A nanobody against a bacterial RidA family protein, one variant at a time

The target is a RidA family protein from bacteria, a family best known for clearing reactive enamine and imine intermediates. The binder is a nanobody, a single antibody domain, and both chains are numbered sequentially from their first residue. Every structure and outcome here is computed: nothing has been tested at the bench, so treat each effect as a model's prediction.

Target sequence: MSKAVIDTASATVYISGQVDWDMNHQVSCHTVEGQLKKVLTNLTTVLDAAGSSIENLLNLRIYVRGELGEFMGDIAPILVQYLGESRPALTGIGVASLASKEILVEIEATAALK

Starting nanobody: QVQLQESGGGLVQAGGSLRLSCAGSGRLNDNMVIAWFRQAPGKEREFVSSIGSGTDKTVYRDSVKGRFTIARDNAANAVYLQMNSLKPEDTAVYYCAAFSIEIFQMYWGQGTQVTVSS

Backbone model:
Amino acid sequence: MSKAVIDTASATVYISGQVDWDMNHQVSCHTVEGQLKKVLTNLTTVLDAAGSSIENLLNLRIYVRGELGEFMGDIAPILVQYLGESRPALTGIGVASLASKEILVEIEATAALK
Amino acid sequence: QVQLQESGGGLVQAGGSLRLSCAGSGRLNDNMVIAWFRQAPGKEREFVSSIGSGTDKTVYRDSVKGRFTIARDNAANAVYLQMNSLKPEDTAVYYCAAFSIEIFQMYWGQGTQVTVSS
Repeated sequence: MSKAVIDTASATVYISGQVDWDMNHQVSCHTVEGQLKKVLTNLTTVLDAAGSSIENLLNLRIYVRGELGEFMGDIAPILVQYLGESRPALTGIGVASLASKEILVEIEATAALK
Repeated sequence: QVQLQESGGGLVQAGGSLRLSCAGSGRLNDNMVIAWFRQAPGKEREFVSSIGSGTDKTVYRDSVKGRFTIARDNAANAVYLQMNSLKPEDTAVYYCAAFSIEIFQMYWGQGTQVTVSS
């Protein structure tokens, strides 16, 4: 399963949902804030590897396990710091479940190639 | 829809202090994160500090921690950045930004110049 797929015709990369998983499907953090920071680090790594960047983000979808409104105060400062001048279309979604009970945050994205 | 205006910039000697103000045309309420960014000539815009949500949680870039203080004044519909012990490397245009949690939108001010001379 690919972490990212490049459409060369549109110069666009489609990035699969990033989570706080290591190679053994273990989370490193057990809070929404901690997982979000790891997910954003993973996203940056995938963007770089694909020949893109945070400034080239077109869309972000942020999935939080549970009621989104309860976590927005905690996650919004992290997003503001991460995105800086980048202004992708943003969607936040509260979901009933993600790949495992320990996964609290997942981010999928699209970006333009450099 | 929020329009932001920064003020309080200027020229100051190293070791001095300035207080920046960010005023909004619309309400700067609990559902917004207000942040300060800065951009020196030839450099990328960088995060300085933020305050937000109902708990007024604050975040600071490491290089300003202990020197800068961000505070919200809801009655004045403003956010302030108190900058103490200023250094020449703090020289930049400082931008106020607001992130609306409700609609996932970011708004930017036009910036105010801060110049710290040695």

How does the starting design sit? It leans on a target helix running through M72, A76, P77 and V80, and on the neighbouring stretch from G84 to G92. From CDR1, V33 rests against A76, P77 and V80. CDR3 supplies most of the greasy surface: F99 meets A76, V80 and L90; I101 meets M72 and A76; F104 covers M72, L90, T91 and G92; M106 touches V80. In CDR2, K57 forms a salt bridge with the target's D74. The framework helps too, with F37 on V80 and G84, F47 on Q81, W108 on G84, and R45 paired with the oppositely charged E85. This is the first parent sequence.

1. Quick sanity check on K57R, F99L and F104L together: gain, loss, or wash? A predicted loss. In the parent sequence, K57 pairs with D74, while F99 and F104 cover the greasy patch around A76, V80, M72 and L90. The model finds no dependable placement for the replacements. Arginine keeps the positive charge, whereas both leucines give up an aromatic ring, so lost ring surface may be the problem, though the three mutations can't be separated. The parent sequence stays.

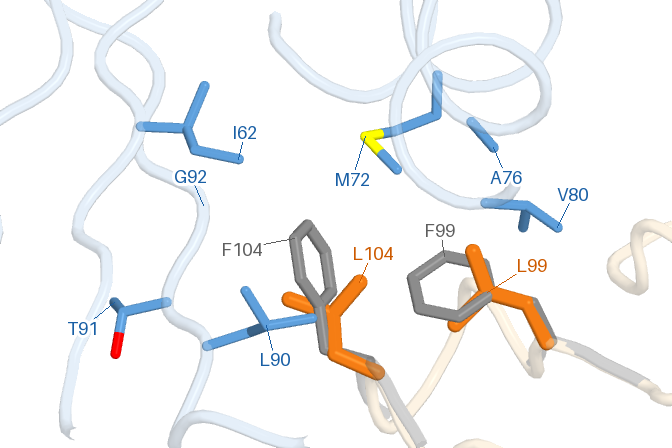
F99L and F104L laid onto the parent pose, with old side chains in gray, new ones in orange, and target residues including M72, A76, V80 and L90 in blue. Throughout, dashed lines are the polar contacts of just the one model drawn; the text counts only contacts that most of the models share.

2. What is the expected affinity change for the F104Y variant? A decrease. F104 of the binder lies over the target's M72, L90, T91 and G92, and tyrosine's contacts there can't be read with confidence. Tyrosine is phenylalanine plus a hydroxyl, so the likely cost is a polar group brought to a largely greasy spot. The parent sequence is kept.

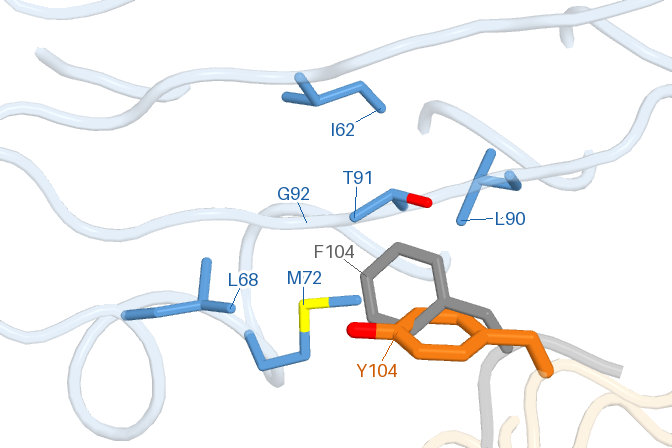
F104Y beside the target's M72, L90, T91 and G92.

3. How is the thermodynamic favourability of binding affected by V33E with I103R? It is predicted to go up. E33 touches the same A76, P77 and V80 that V33 did, and position 103 has no steady target contact before or after. Elsewhere, F104 adds I62 while I101 gives up A76. An acid beside three greasy residues is not an obvious match, and these contacts don't explain the gain. Nor can it be assigned to either mutation. Both are carried into the new parent sequence.

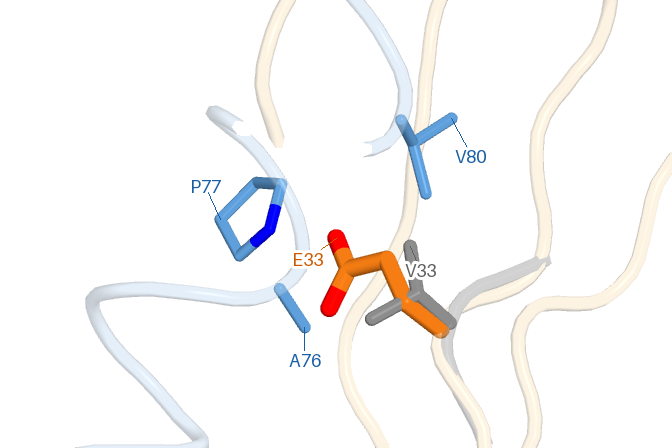
V33E beside the target's A76, P77 and V80.

4. Is binding lost with F104V? Yes, it is predicted to decline sharply. In the parent sequence F104 reaches I62, M72, L90, T91 and G92; the model can't place valine there reliably. Valine is still greasy but much smaller, so it probably leaves part of that surface uncovered. F104 remains.

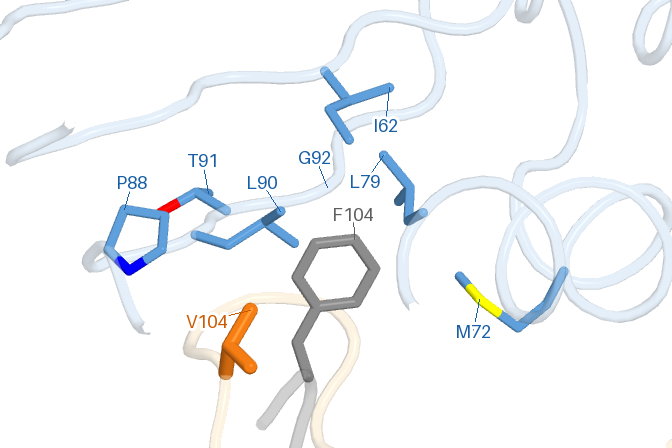
F104V beside target residues including I62, M72, L90 and T91.

5. Would S50A, K57S and F99P together tighten or loosen the grip on the target? Loosen it, and by a wide margin, according to the prediction. S50 only grazes P77, but K57 holds its salt bridge to D74 and F99 covers A76 and V80. None of the new residues settles into a trustworthy position. Serine has no charge to offer D74, and proline lacks the broad ring of phenylalanine; either could hurt, and the variant doesn't tell us which does. The parent sequence is unchanged.

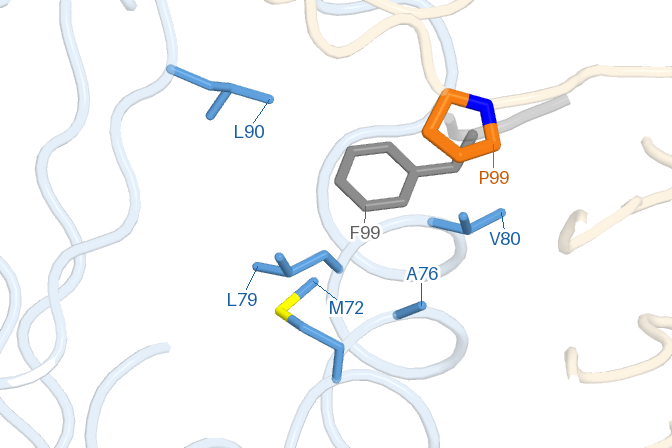
F99P laid onto the parent pose, near the target's A76, V80 and L90.

6. Does the variant with F99Y, I101V and F104H gain or lose affinity for the target compared with the parent sequence? It is predicted to lose a great deal. All three positions are in CDR3: F99 lies on A76 and V80, I101 on M72, and F104 on I62, M72, L90, T91 and G92. The replacements have no clear modelled contacts. Tyrosine and histidine add polarity and valine trims size, so the greasy cover is probably poorer overall, with no single culprit identified. Nothing is carried forward.

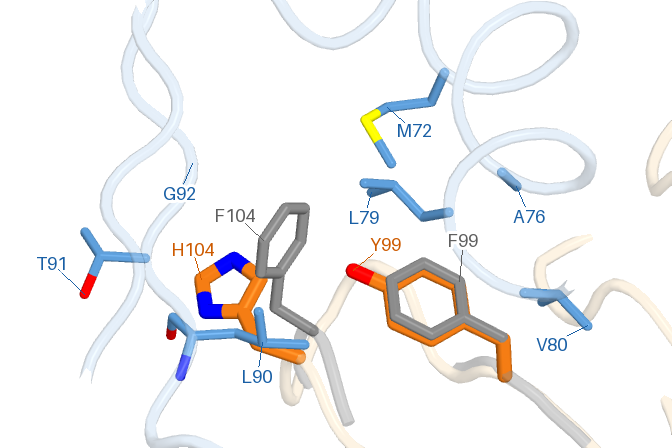
F99Y and F104H laid onto the parent pose, near target residues including M72, A76, V80 and L90.

7. Quick sanity check on F99L plus F104Y: gain, loss, or wash? A large predicted loss. F99 starts on A76 and V80, F104 on the patch from I62 to G92, and the new pair can't be positioned with confidence. One mutation removes a ring and the other adds a hydroxyl. F104Y alone was already predicted to hurt, so it may contribute here, but the share due to F99L is unknown. Both phenylalanines stay.

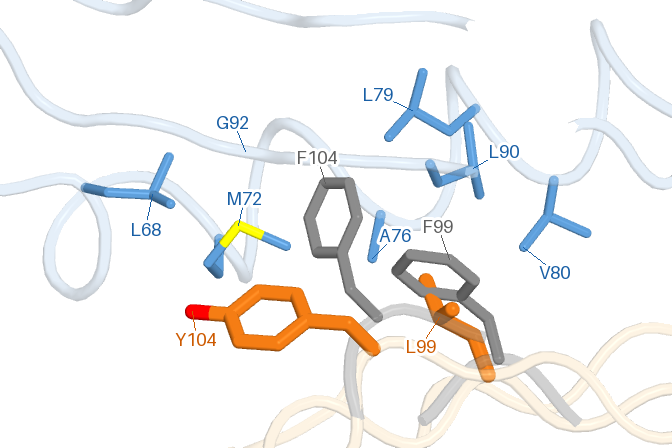
F99L and F104Y laid onto the parent pose, near target residues including M72, A76, V80 and L90.

8. What is the expected affinity change for the variant carrying A35G, F99H and F104L? A steep decrease. A35, in CDR1, makes only a glancing contact with V80, while F99 and F104 cover far more of the target. The modelled variant gives no firm contacts to compare. Histidine is more polar than phenylalanine and leucine has no ring, so a weaker greasy cover is the likeliest reason, though glycine's part can't be ruled out. The parent sequence holds.

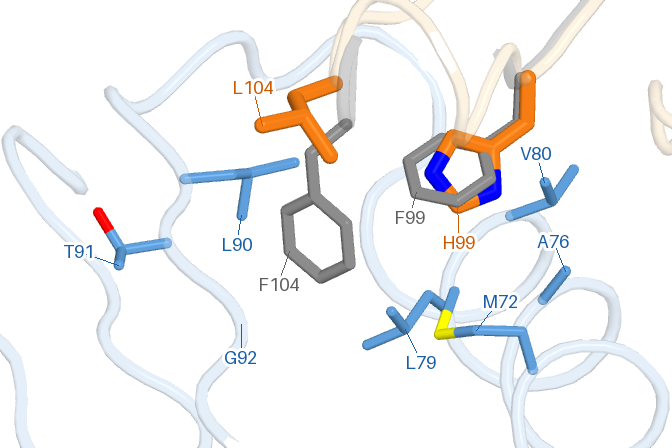
F99H and F104L laid onto the parent pose, near target residues including M72, A76, V80 and L90.

9. How is the thermodynamic favourability of binding affected by F104M? It is predicted to go up. M104 itself touches less, keeping M72 and L90 but dropping I62, T91 and G92. Its neighbours touch more: F99 adds L90 and I101 adds A76. Methionine is greasy like phenylalanine but slimmer and more flexible, which perhaps lets the rest of CDR3 settle closer. As the only mutation, it earns the credit, and M104 joins the parent sequence.

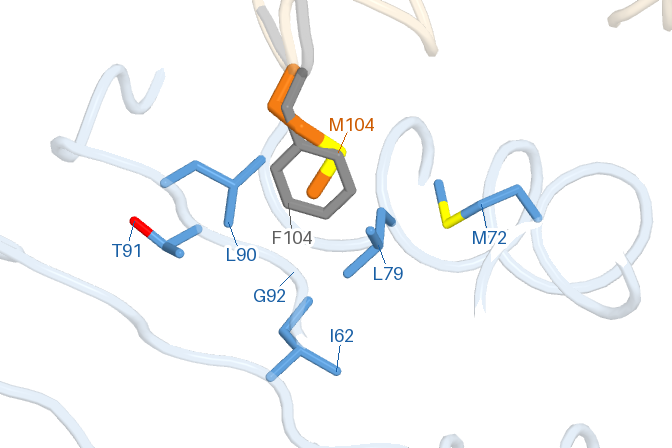
F104M beside target residues including I62, M72, L90 and T91.

10. Is binding lost with A35G and S50Y? Yes, the model expects a severe decline. Both original residues are small and touch the target lightly, A35 at V80 and S50 at P77. Neither replacement has a reliable modelled position. Tyrosine is far bulkier than serine and may crowd this close-fitting spot, but the glycine came with it, so the cause stays open. Both mutations are dropped.

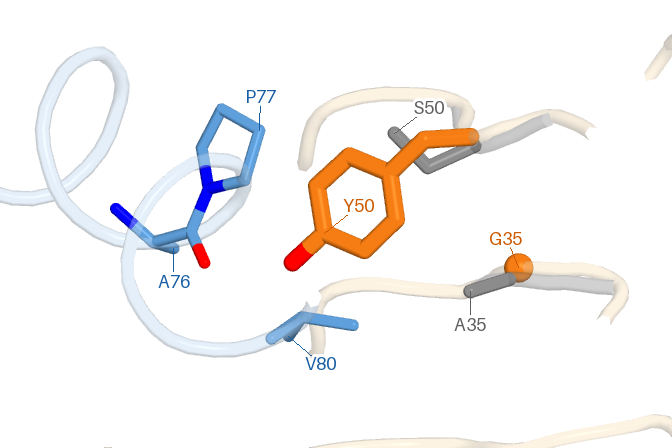
A35G and S50Y laid onto the parent pose, near the target's A76, P77 and V80.

11. Would I101M tighten or loosen the grip on the target? Loosen it, with a large predicted drop. I101 sits against M72 and A76, and the model is unsure where methionine goes. Both side chains are greasy and similar in size, so neither polarity nor bulk offers an easy answer, and the contacts don't supply one. I101 stays in the parent sequence.

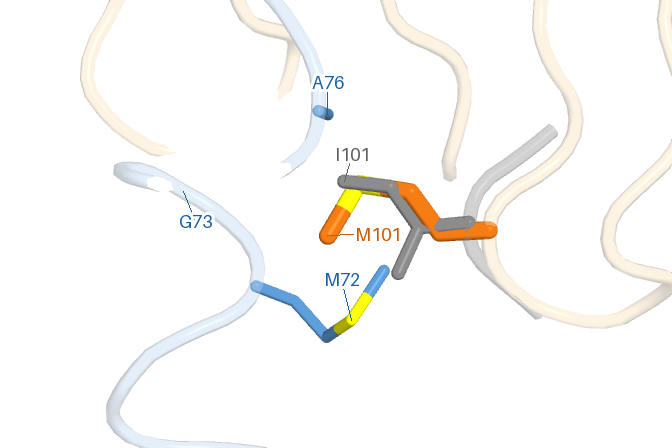
I101M beside the target's M72, G73 and A76.

12. Does the variant with E33V and K57N gain or lose affinity for the target compared with the parent sequence? It is expected to lose heavily. E33V brings back the starting design's residue opposite A76, P77 and V80; K57N removes a positive charge that here only brushes D74. The new contacts are unresolved. Each mutation deletes a charge, and losing one or both may matter, but the pair can't be divided. E33 and K57 remain.

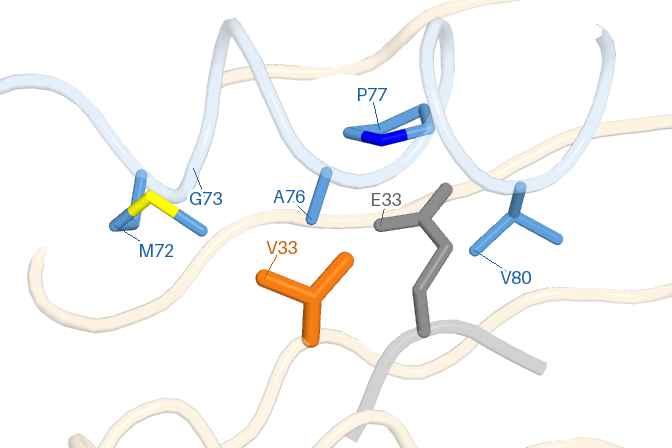
E33V beside target residues including A76, P77 and V80.

13. Quick sanity check on D56G: gain, loss, or wash? A predicted gain. Position 56, in CDR2, has no steady contact with the target either way, so the contacts don't explain it. One tentative thought is charge: D56 is an acid next to K57, the residue that faces the target's acidic D74, and glycine removes it. The mutation stands alone, so the credit is its own, and G56 enters the parent sequence.

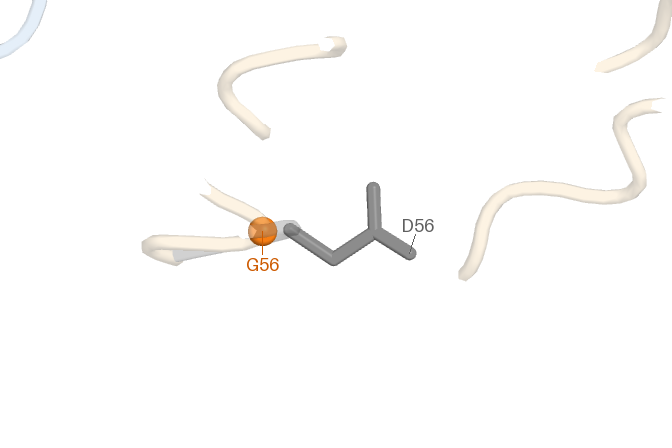
D56G in CDR2, where no target residue is close enough to be drawn.

14. What is the expected affinity change for the variant with E33M, K57R and I101T? A marked decrease. E33 touches A76, P77 and V80, K57 is again in a salt bridge with D74, and I101 covers M72 and A76. None of the three replacements can be placed confidently. K57R preserves charge, while I101T swaps a greasy side chain for a smaller, more polar one, a plausible weakness beside M72. Still, the mutations came together. The parent sequence is retained.

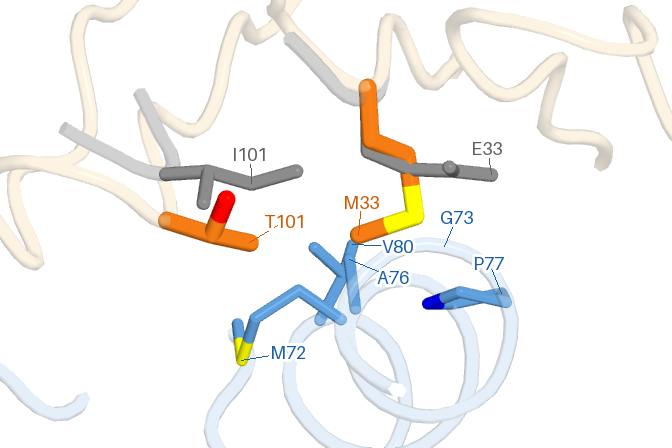
E33M and I101T laid onto the parent pose, near target residues including M72, A76, P77 and V80.

15. How is the thermodynamic favourability of binding affected by S53L, I101M and E102R together? It is predicted to go up. M101 keeps M72 and A76 and adds G73, while positions 53 and 102 show no steady target contact before or after. Yet I101M alone was predicted to be harmful in an earlier parent sequence, one that still had D56. Methionine's value at 101 therefore seems to depend on its surroundings, and no one mutation can claim the gain. All three are carried forward.

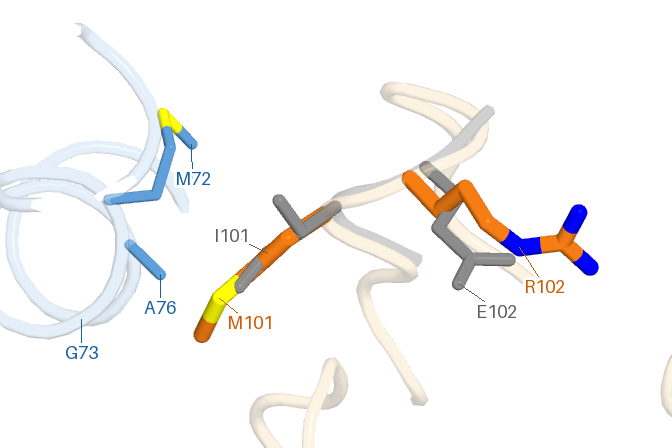
I101M and E102R, with the target's M72, G73 and A76.

16. Is binding lost with E33Y, S50D and M104R? Yes, it is predicted to fall dramatically. E33 lies against A76, P77 and V80, S50 skims P77, and M104 covers M72 and L90. The replacements yield no dependable contacts. M104R would bring a positive charge to a greasy patch, a probable penalty, though the other two may add their own. The parent sequence survives intact.

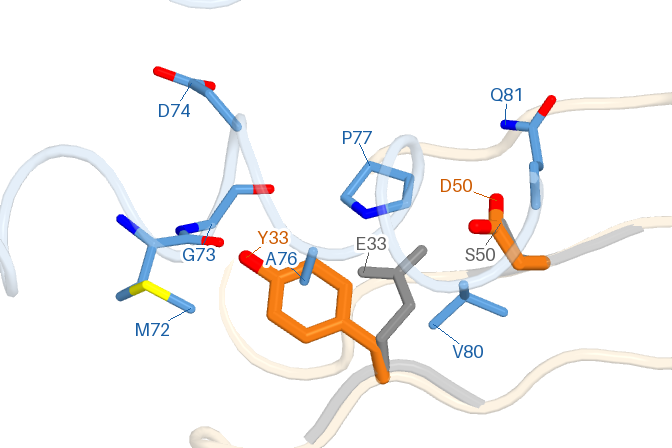
E33Y and S50D laid onto the parent pose, near target residues including D74, A76, P77 and V80.

17. Would F99S tighten or loosen the grip on the target? Loosen it, very substantially by the model's reckoning. F99 spans A76, V80 and L90, and serine has no settled position there. Serine is small and polar, so it most likely leaves greasy target surface uncovered. This time the mutation is alone and the predicted loss belongs to it. F99 stays.

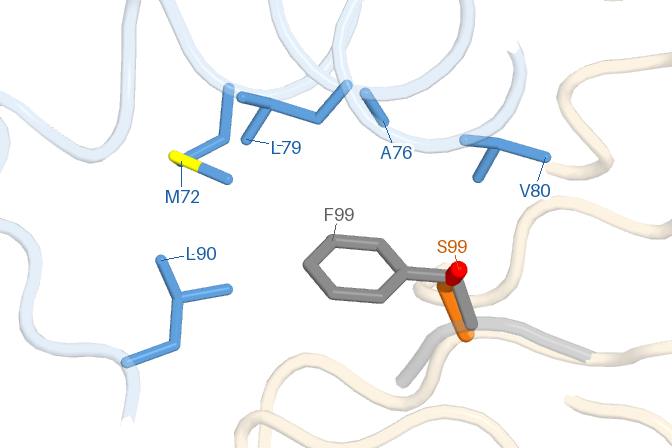
F99S laid onto the parent pose, near the target's A76, V80 and L90.

18. Does the F99Y variant gain or lose affinity for the target compared with the parent sequence? It is predicted to lose much of it. The ring that sits on A76, V80 and L90 is kept, yet the model can't place tyrosine securely. The only chemical addition is a hydroxyl, so a polar group in greasy surroundings is the likely fault. F99 is retained.

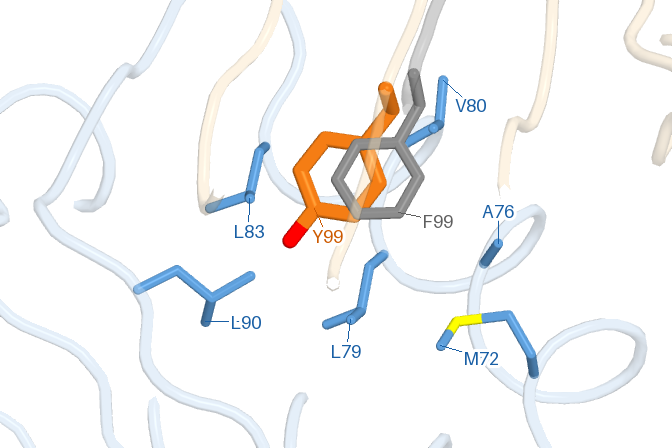
F99Y beside target residues including A76, V80 and L90.

The best design overall is therefore the parent sequence left by the S53L, I101M and E102R variant. It also carries V33E, I103R, F104M and D56G, and it is predicted to bind far better than the starting design.

Final nanobody: QVQLQESGGGLVQAGGSLRLSCAGSGRLNDNMEIAWFRQAPGKEREFVSSIGLGTGKTVYRDSVKGRFTIARDNAANAVYLQMNSLKPEDTAVYYCAAFSMRRMQMYWGQGTQVTVSS

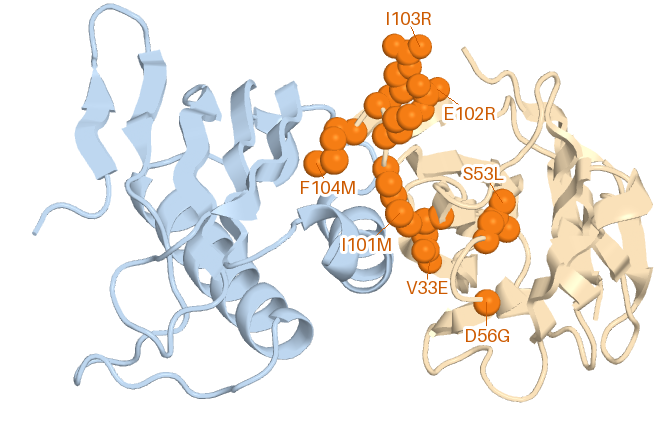
The whole final complex, with the target in pale blue, the binder in pale orange, and the side chains that differ from the start as orange spheres.

What does this target want from a binder? The predictions favor a greasy CDR3 laid over M72, A76, V80 and L90. Position 99 wants phenylalanine: serine and tyrosine each fail alone, and leucine, proline and histidine appear only in losing combinations. Position 104 prefers methionine, with phenylalanine second; tyrosine and valine are predicted to be worse on their own, while leucine, histidine and arginine were never isolated. Position 101 accepts isoleucine or, in the final setting, methionine, so it should be judged in context.

Outside CDR3 the advice is softer. Glutamate at 33 is favored, although its contacts don't say why and its replacements always had company. Keeping lysine at 57, near D74, is sensible, as is keeping the small A35 and S50, but none of these was tested alone. Glycine at 56 has firmer support, and shows that a residue without steady contact can still matter.

The framework contacts were never varied: F37, F47 and W108 add greasy surface, and R45 pairs with E85. One loose end is the binder's E44, which lies close to the target's E55, like charge facing like. What the predictions warn against most clearly is adding polarity or losing size at 99 and 104.